# Reading a minibinder interface on tetratricopeptide repeat domain 32

The binder covers a mostly helical surface of tetratricopeptide repeat domain 32 (Boreoeutheria), made up of a nonpolar patch, a pair of arginines, an acidic stretch and adjoining loops.

Target sequence: MEGQQGQESHATLALAHAHFKKGEYTEAEAQYSVYIRQCAYLASFRANPGSKCSPEDLATAYNNRGQIKYFRVDFYEAMDDYTSAIEVQPNFEVPYYNRGLILYRLGYFDDALEDFKKVLDINPGFQDAALSLKQTILDKEEKQRRNIENNY

Starting 79-residue minibinder: MSEEQAVKLFKRVLSEEKRRKLAEEIRKKFPGKKEVTIEQFGEVAKKLLSEDELEKIVVLFVRKEEEDGKIDIETIEKN

Predicted structure:
Amino acid sequence: MEGQQGQESHATLALAHAHFKKGEYTEAEAQYSVYIRQCAYLASFRANPGSKCSPEDLATAYNNRGQIKYFRVDFYEAMDDYTSAIEVQPNFEVPYYNRGLILYRLGYFDDALEDFKKVLDINPGFQDAALSLKQTILDKEEKQRRNIENNY
Amino acid sequence: MSEEQAVKLFKRVLSEEKRRKLAEEIRKKFPGKKEVTIEQFGEVAKKLLSEDELEKIVVLFVRKEEEDGKIDIETIEKN
């Protein structure tokens, strides 16, 4: 039996999605990680003809694994996955939104604003990003006001 | 994928020392080349990079496969 990992990346991804949908996050994360490694080997070795990972599927895998890490409060590891999703599919708005949420919670308001603006550039109907953008502007302004008061 | 985007990816994933060593080893194995294929890159990278590093560099492989399938050696070590 040759290269089972290299031949069935689509089956791995489908299994990861099924676990994710059921809230089985440990299993979903493991399968997304297997899928991503399969994509690396397929592209790197060309040993498994007929198999390939689309940018869309790879971006989704990174984004969803990032969300699992986010639920676990592994914020920097989640942002790494969101950044990888963005790098493979730059016009996919969801990981910009998800990274923006982390940046906002960490107090990096300018970086969060940049990500939320990018979401709305791609998808103007993304209501949650519009709300998050507004809240980030308000919180940035409040932080600036407090800084001025404290320097008096 | 622009050169700037590729440089940012390499800098996010790999230390400066690892980028320099990777470029050096690629030049040793494929002398006189300015670019290498994804397969040639992978032959060297598998020996030098951790599983975590290889996993993150897959973005490069997928993006380059959609273009010309070539990786510029100078991009690896550019600061």

All structures and binding changes here are computed, not measured.

The binder's fourth helix supplies most of the starting interface, with help from its first and third. Each trial mutates the reference, meaning the best design so far, and is compared with it. Mutations carry forward only when the reference changes.

## The nonpolar patch and the arginine pair

Trial 1 puts alanine in place of binder Val59, which sits in helix 4 against target Tyr62, Ser84, Glu87 and Val88. Predicted affinity falls. No reliable binding pose emerges, possibly because a lone methyl group fills too little of this site.

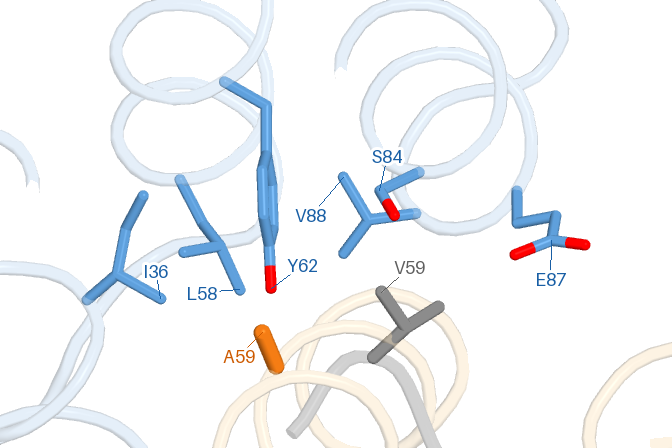
Alanine (new, orange) in place of Val59 (old, gray), overlaid on the reference pose near target Tyr62, Ser84 and Val88 (blue). The close-ups each come from a single predicted structure, whose polar contacts are dashed; only those that persist from model to model count as bonds in the text.

Trial 2 tests asparagine in place of Glu55. This helix 4 glutamate forms salt bridges with target Arg37 and Arg65, touches Ile36 and has a backbone hydrogen bond to Tyr62. The calculation disfavors the mutation and cannot place the binder with confidence. A neutral amide probably cannot replace the charge pairing.

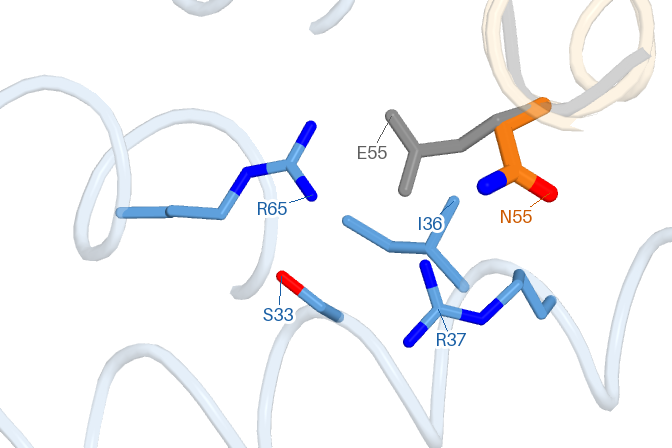
Asparagine in place of Glu55, overlaid on the reference pose near target Arg37 and Arg65.

Trial 3 combines leucine in place of Phe10, a helix 1 residue without lasting target contact, with proline in place of Val59 on the nonpolar patch. The variant is expected to be a weaker binder. Its pose is uncertain, so contacts offer no explanation, and neither mutation can be singled out.

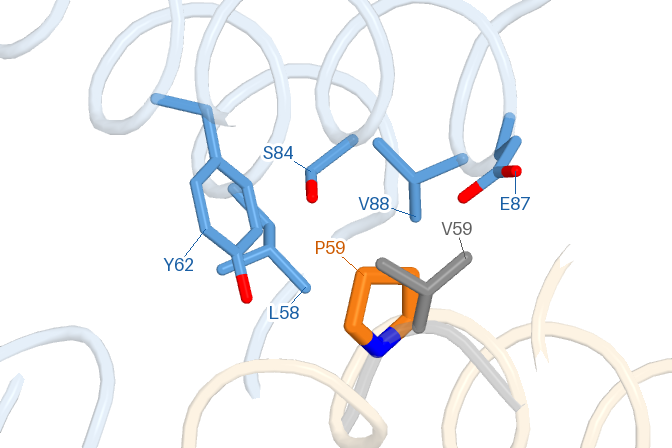
Proline in place of Val59, overlaid on the reference pose near target Tyr62 and Val88.

In trial 4, aspartate goes in place of Glu55, the partner of both target arginines. This is expected to reduce affinity, and no dependable pose results. Aspartate keeps the charge but is one methylene shorter, suggesting that reach matters too.

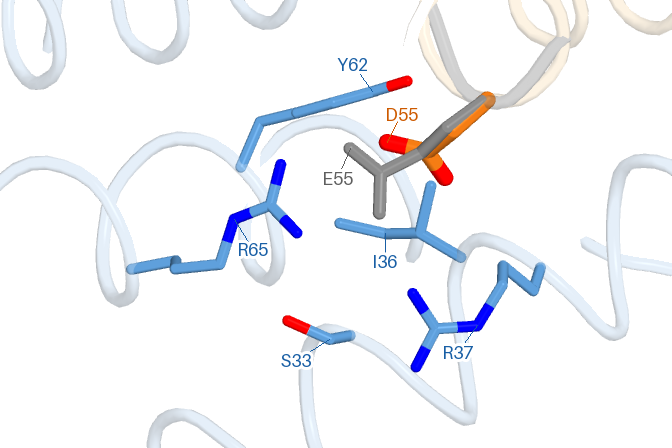
Aspartate in place of Glu55, overlaid on the reference pose near target Arg37, Tyr62 and Arg65.

Trial 5 has methionine in place of the salt-bridging Glu55 and tyrosine in place of Phe61, which rests on target Ala43 from the same helix. Predicted affinity drops, with the docking unresolved. Methionine offers length without charge, a plausible cause, although the tyrosine may contribute.

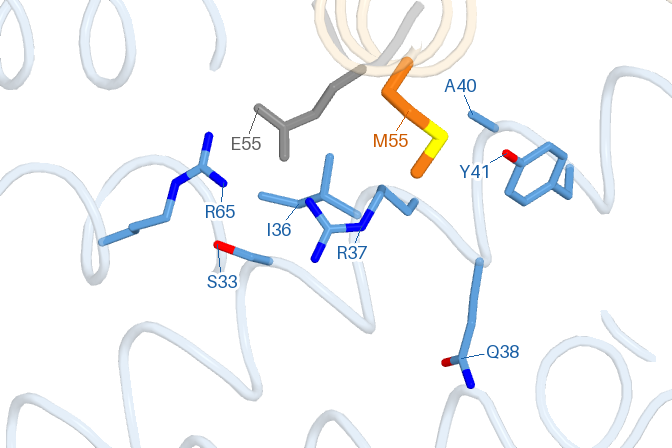
Methionine in place of Glu55, overlaid on the reference pose near target Ile36, Arg37 and Arg65.

## The acidic stretch and the surface under helix 4

Trial 6 puts asparagine in place of Arg12 and tyrosine in place of Glu66. From helix 1, Arg12 pairs with target Asp80 and Glu87, leans on Thr83 and hydrogen-bonds to Ser84, while Glu66 in helix 4 touches target Pro55. The pair is disfavored by the calculation. No convincing complex forms, perhaps because asparagine lacks arginine's charge and reach, though the two effects are not separated.

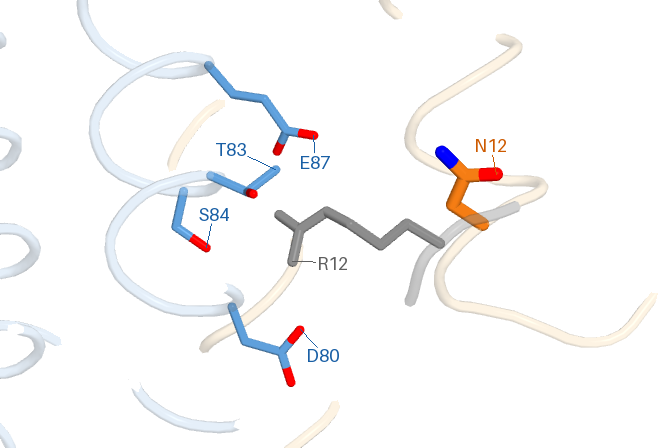
Asparagine in place of Arg12, with target Asp80, Thr83, Ser84 and Glu87.

Trial 7 tries threonine in place of Val59, the residue against target Tyr62 and Val88. Predicted affinity is about unchanged, and the reference stays. However, the binder docks differently, with Thr59 touching target Glu8 and hydrogen-bonding to Gln38. The tie therefore does not show that the original site accepts a hydroxyl.

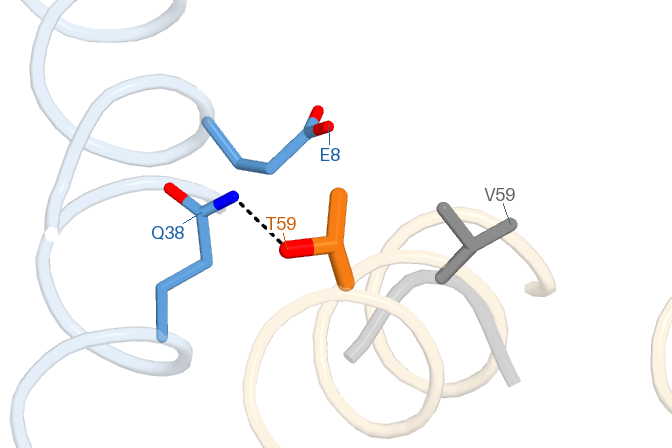
Threonine in place of Val59 near target Glu8 and Gln38, with the old binder overlaid on the new pose.

Trial 8 uses isoleucine in place of Lys46, which meets target Phe45 from helix 3, and phenylalanine in place of Val59 on the nonpolar patch. The expected result is a weaker binder, with no settled pose. An aromatic ring may be too bulky at position 59, but the isoleucine could also be responsible.

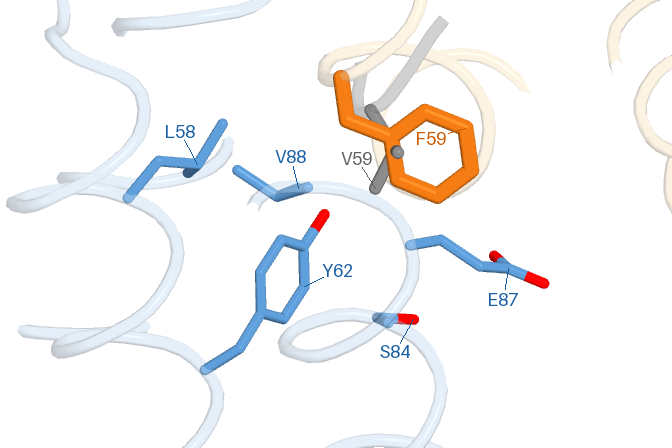
Phenylalanine in place of Val59, with target Leu58, Tyr62 and Val88.

Trial 9 changes helix 1, with isoleucine in place of Leu9, which grazes target Glu87, and leucine in place of Arg12, the partner of target Asp80 and Glu87. Predicted affinity falls, and the binder's placement is unclear. Leucine cannot form salt bridges, so losing the arginine is again a reasonable suspect.

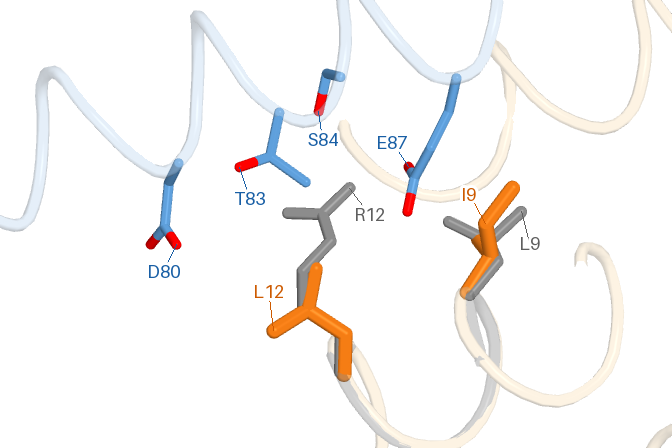
Leucine in place of Arg12 and isoleucine in place of Leu9, overlaid on the reference pose near target Asp80 and Glu87.

Trial 10 sets glutamine in place of Leu9, at the fringe of target Glu87, and alanine in place of the arginine-bound Glu55. These mutations are expected to reduce affinity. No trustworthy pose appears, consistent with a need for glutamate at 55, although glutamine's share is unknown.

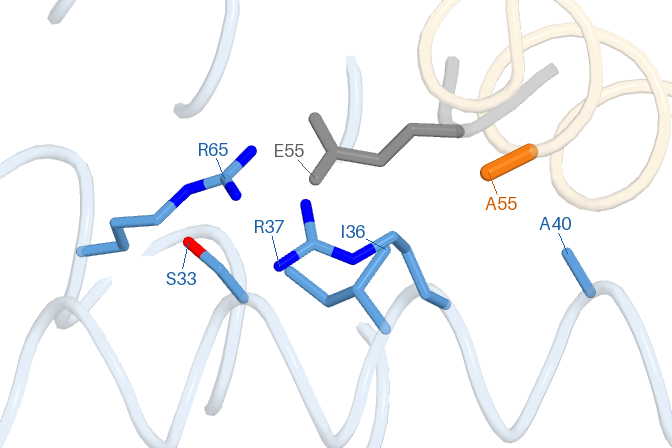
Alanine in place of Glu55, overlaid on the reference pose near target Ile36, Arg37 and Arg65.

## The Phe45 loop and the helical face

Trial 11 brings leucine in place of Lys46, beside target Phe45, and proline in place of Val59, against target Tyr62, Ser84, Glu87 and Val88. Predicted affinity rises sharply, and this variant becomes the reference. Both new residues keep the same partners, while binder Glu66 loses its packing against target Pro55.

Leucine may suit the aromatic Phe45 better than a charged lysine does, and proline's compact ring may fit the nonpolar patch. Still, the contacts do not explain so large a gain. Proline was also part of the disfavored pair in trial 3, so its value may depend on the surrounding sequence.

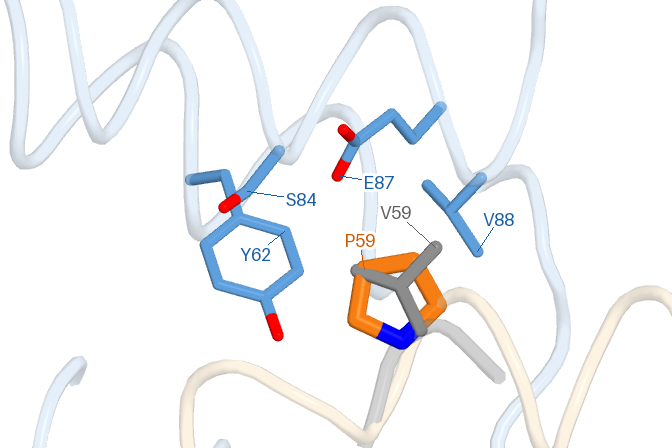
Proline in place of Val59, with target Tyr62, Ser84, Glu87 and Val88.

Trial 12 puts lysine in place of Leu9, now resting on target Glu87, and valine in place of Pro59 on the nonpolar patch. The variant is expected to be a much weaker binder and has no reliable pose. Leu46 remains, which hints that proline matters to this reference, though Lys9 could be harmful itself.

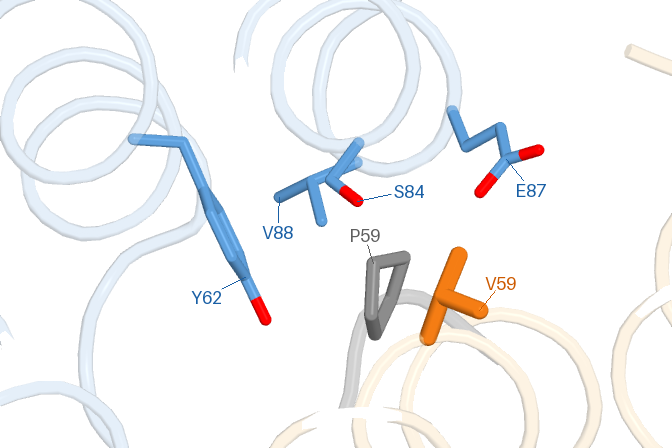
Valine in place of Pro59, with target Tyr62, Ser84, Glu87 and Val88.

Trial 13 has lysine in place of Leu46, which contacts target Phe45, and glycine in place of Glu66, which only brushes target Pro55. The calculation disfavors it. The pose shifts, with Lys46 still reaching Phe45 and Gly66 making no consistent contact. Either lost nonpolar character at 46 or glycine loosening helix 4 could account for this.

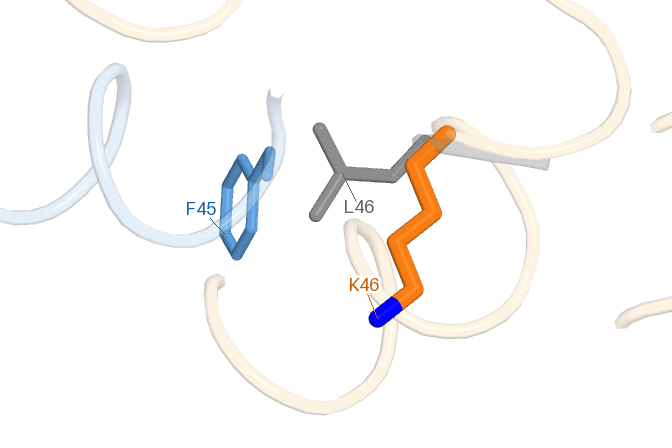
Lysine in place of Leu46 near target Phe45, with the old binder overlaid on the new pose.

Trial 14 introduces tyrosine in place of Leu46, next to target Phe45, and tryptophan in place of Glu55, still bridging target Arg37 and Arg65. Predicted affinity falls steeply, leaving the pose undetermined. A large neutral ring is probably a poor substitute for that carboxylate, and the tyrosine may add to the loss.

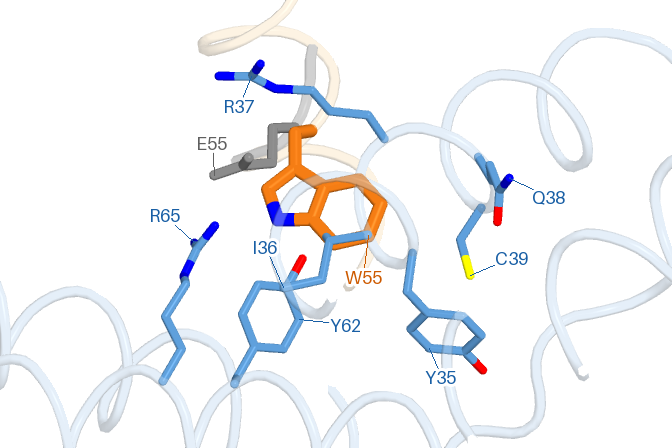
Tryptophan in place of Glu55, overlaid on the reference pose near target Arg37, Tyr62 and Arg65.

Trial 15 pairs phenylalanine in place of Pro59, on the nonpolar patch, with glycine in place of Glu65, a helix 4 residue now salt-bridged to target Lys52. The calculation strongly disfavors the combination and finds no credible pose. Crowding at 59 would agree with trial 8, but glycine may also destabilize the helix.

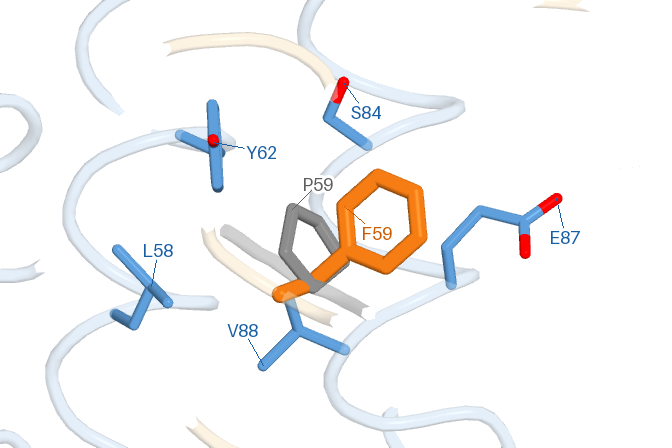
Phenylalanine in place of Pro59, with target Leu58, Tyr62 and Val88.

## Around target Ala43 and Ser44

Trial 16 puts leucine in place of Phe61, which lies on target Ala43, and glutamine in place of Glu65, the partner of target Lys52. Together they are expected to enhance affinity, and both enter the reference. Leu61 keeps the Ala43 contact, and Gln65 gives up the salt bridge to join it there. A smaller hydrophobic group and a neutral amide may settle better around this alanine, though neither is tested alone.

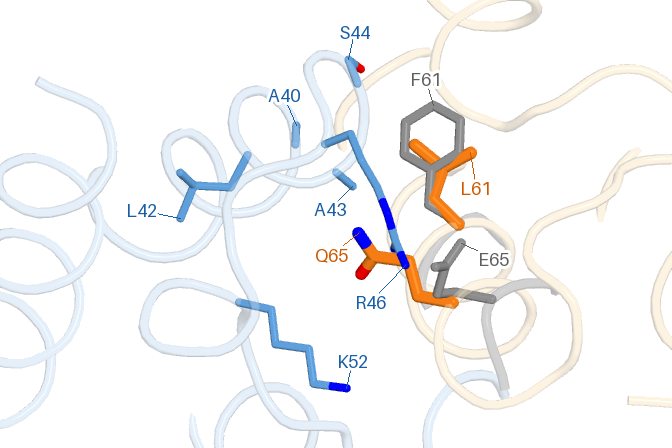
Glutamine in place of Glu65 and leucine in place of Phe61, with target Ala43, Arg46 and Lys52.

Trial 17 tests proline in place of Ile38, a helix 3 residue that skims target Ala43 and Ser44. Predicted affinity rises, making this the reference. Pro38 itself only grazes Ala43, but binder Glu39 gains contact with target Arg46, and binder Leu46 moves from target Phe45 to Ser44. The benefit looks indirect, perhaps through a change in how helix 3 sits.

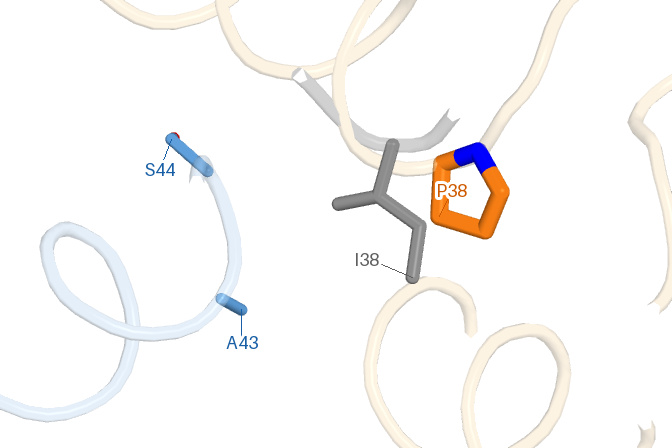
Proline in place of Ile38, with target Ala43 and Ser44.

## The whole interface

The best design overall carries Pro38, Leu46, Pro59, Leu61 and Gln65. It is expected to be a much stronger binder than the start, and its interface is modelled with confidence.

Final sequence: MSEEQAVKLFKRVLSEEKRRKLAEEIRKKFPGKKEVTPEQFGEVALKLLSEDELEKIVPLLVRKQEEDGKIDIETIEKN

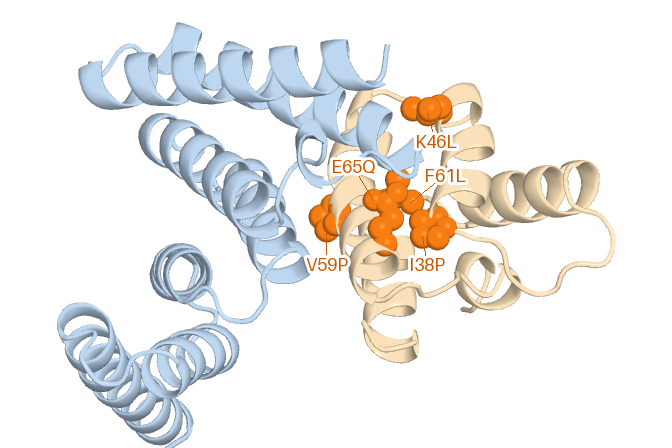
The final complex, with the target pale blue, the binder pale orange and side chains that differ from the start as orange spheres.

The predictions favor compact nonpolar side chains along binder helix 4, with Pro59 against target Tyr62 and Val88, Val58 and Val62 on target Leu58, and Leu61 on target Ala43. They also favor long, complementary charges, with binder Glu55 meeting target Arg37 and Arg65, and binder Arg12 meeting target Asp80 and Glu87. Binder Glu51, Lys56 and Arg63 add polar contacts, although these, like Val58 and Val62, were never varied.

Near the target's Phe45 loop, the favored arrangement has binder Gln65 hydrogen-bonding to the backbone of target Ala43 and Phe45, while a helix 3 bearing Pro38 presents Glu39 to target Arg46 and Leu46 to target Ser44.

The calculations argue against shortening or neutralizing Glu55 and against alanine at 59. On the weaker evidence of paired mutations, they also discourage removing Arg12, placing phenylalanine at 59, or putting glycine at 65 or 66.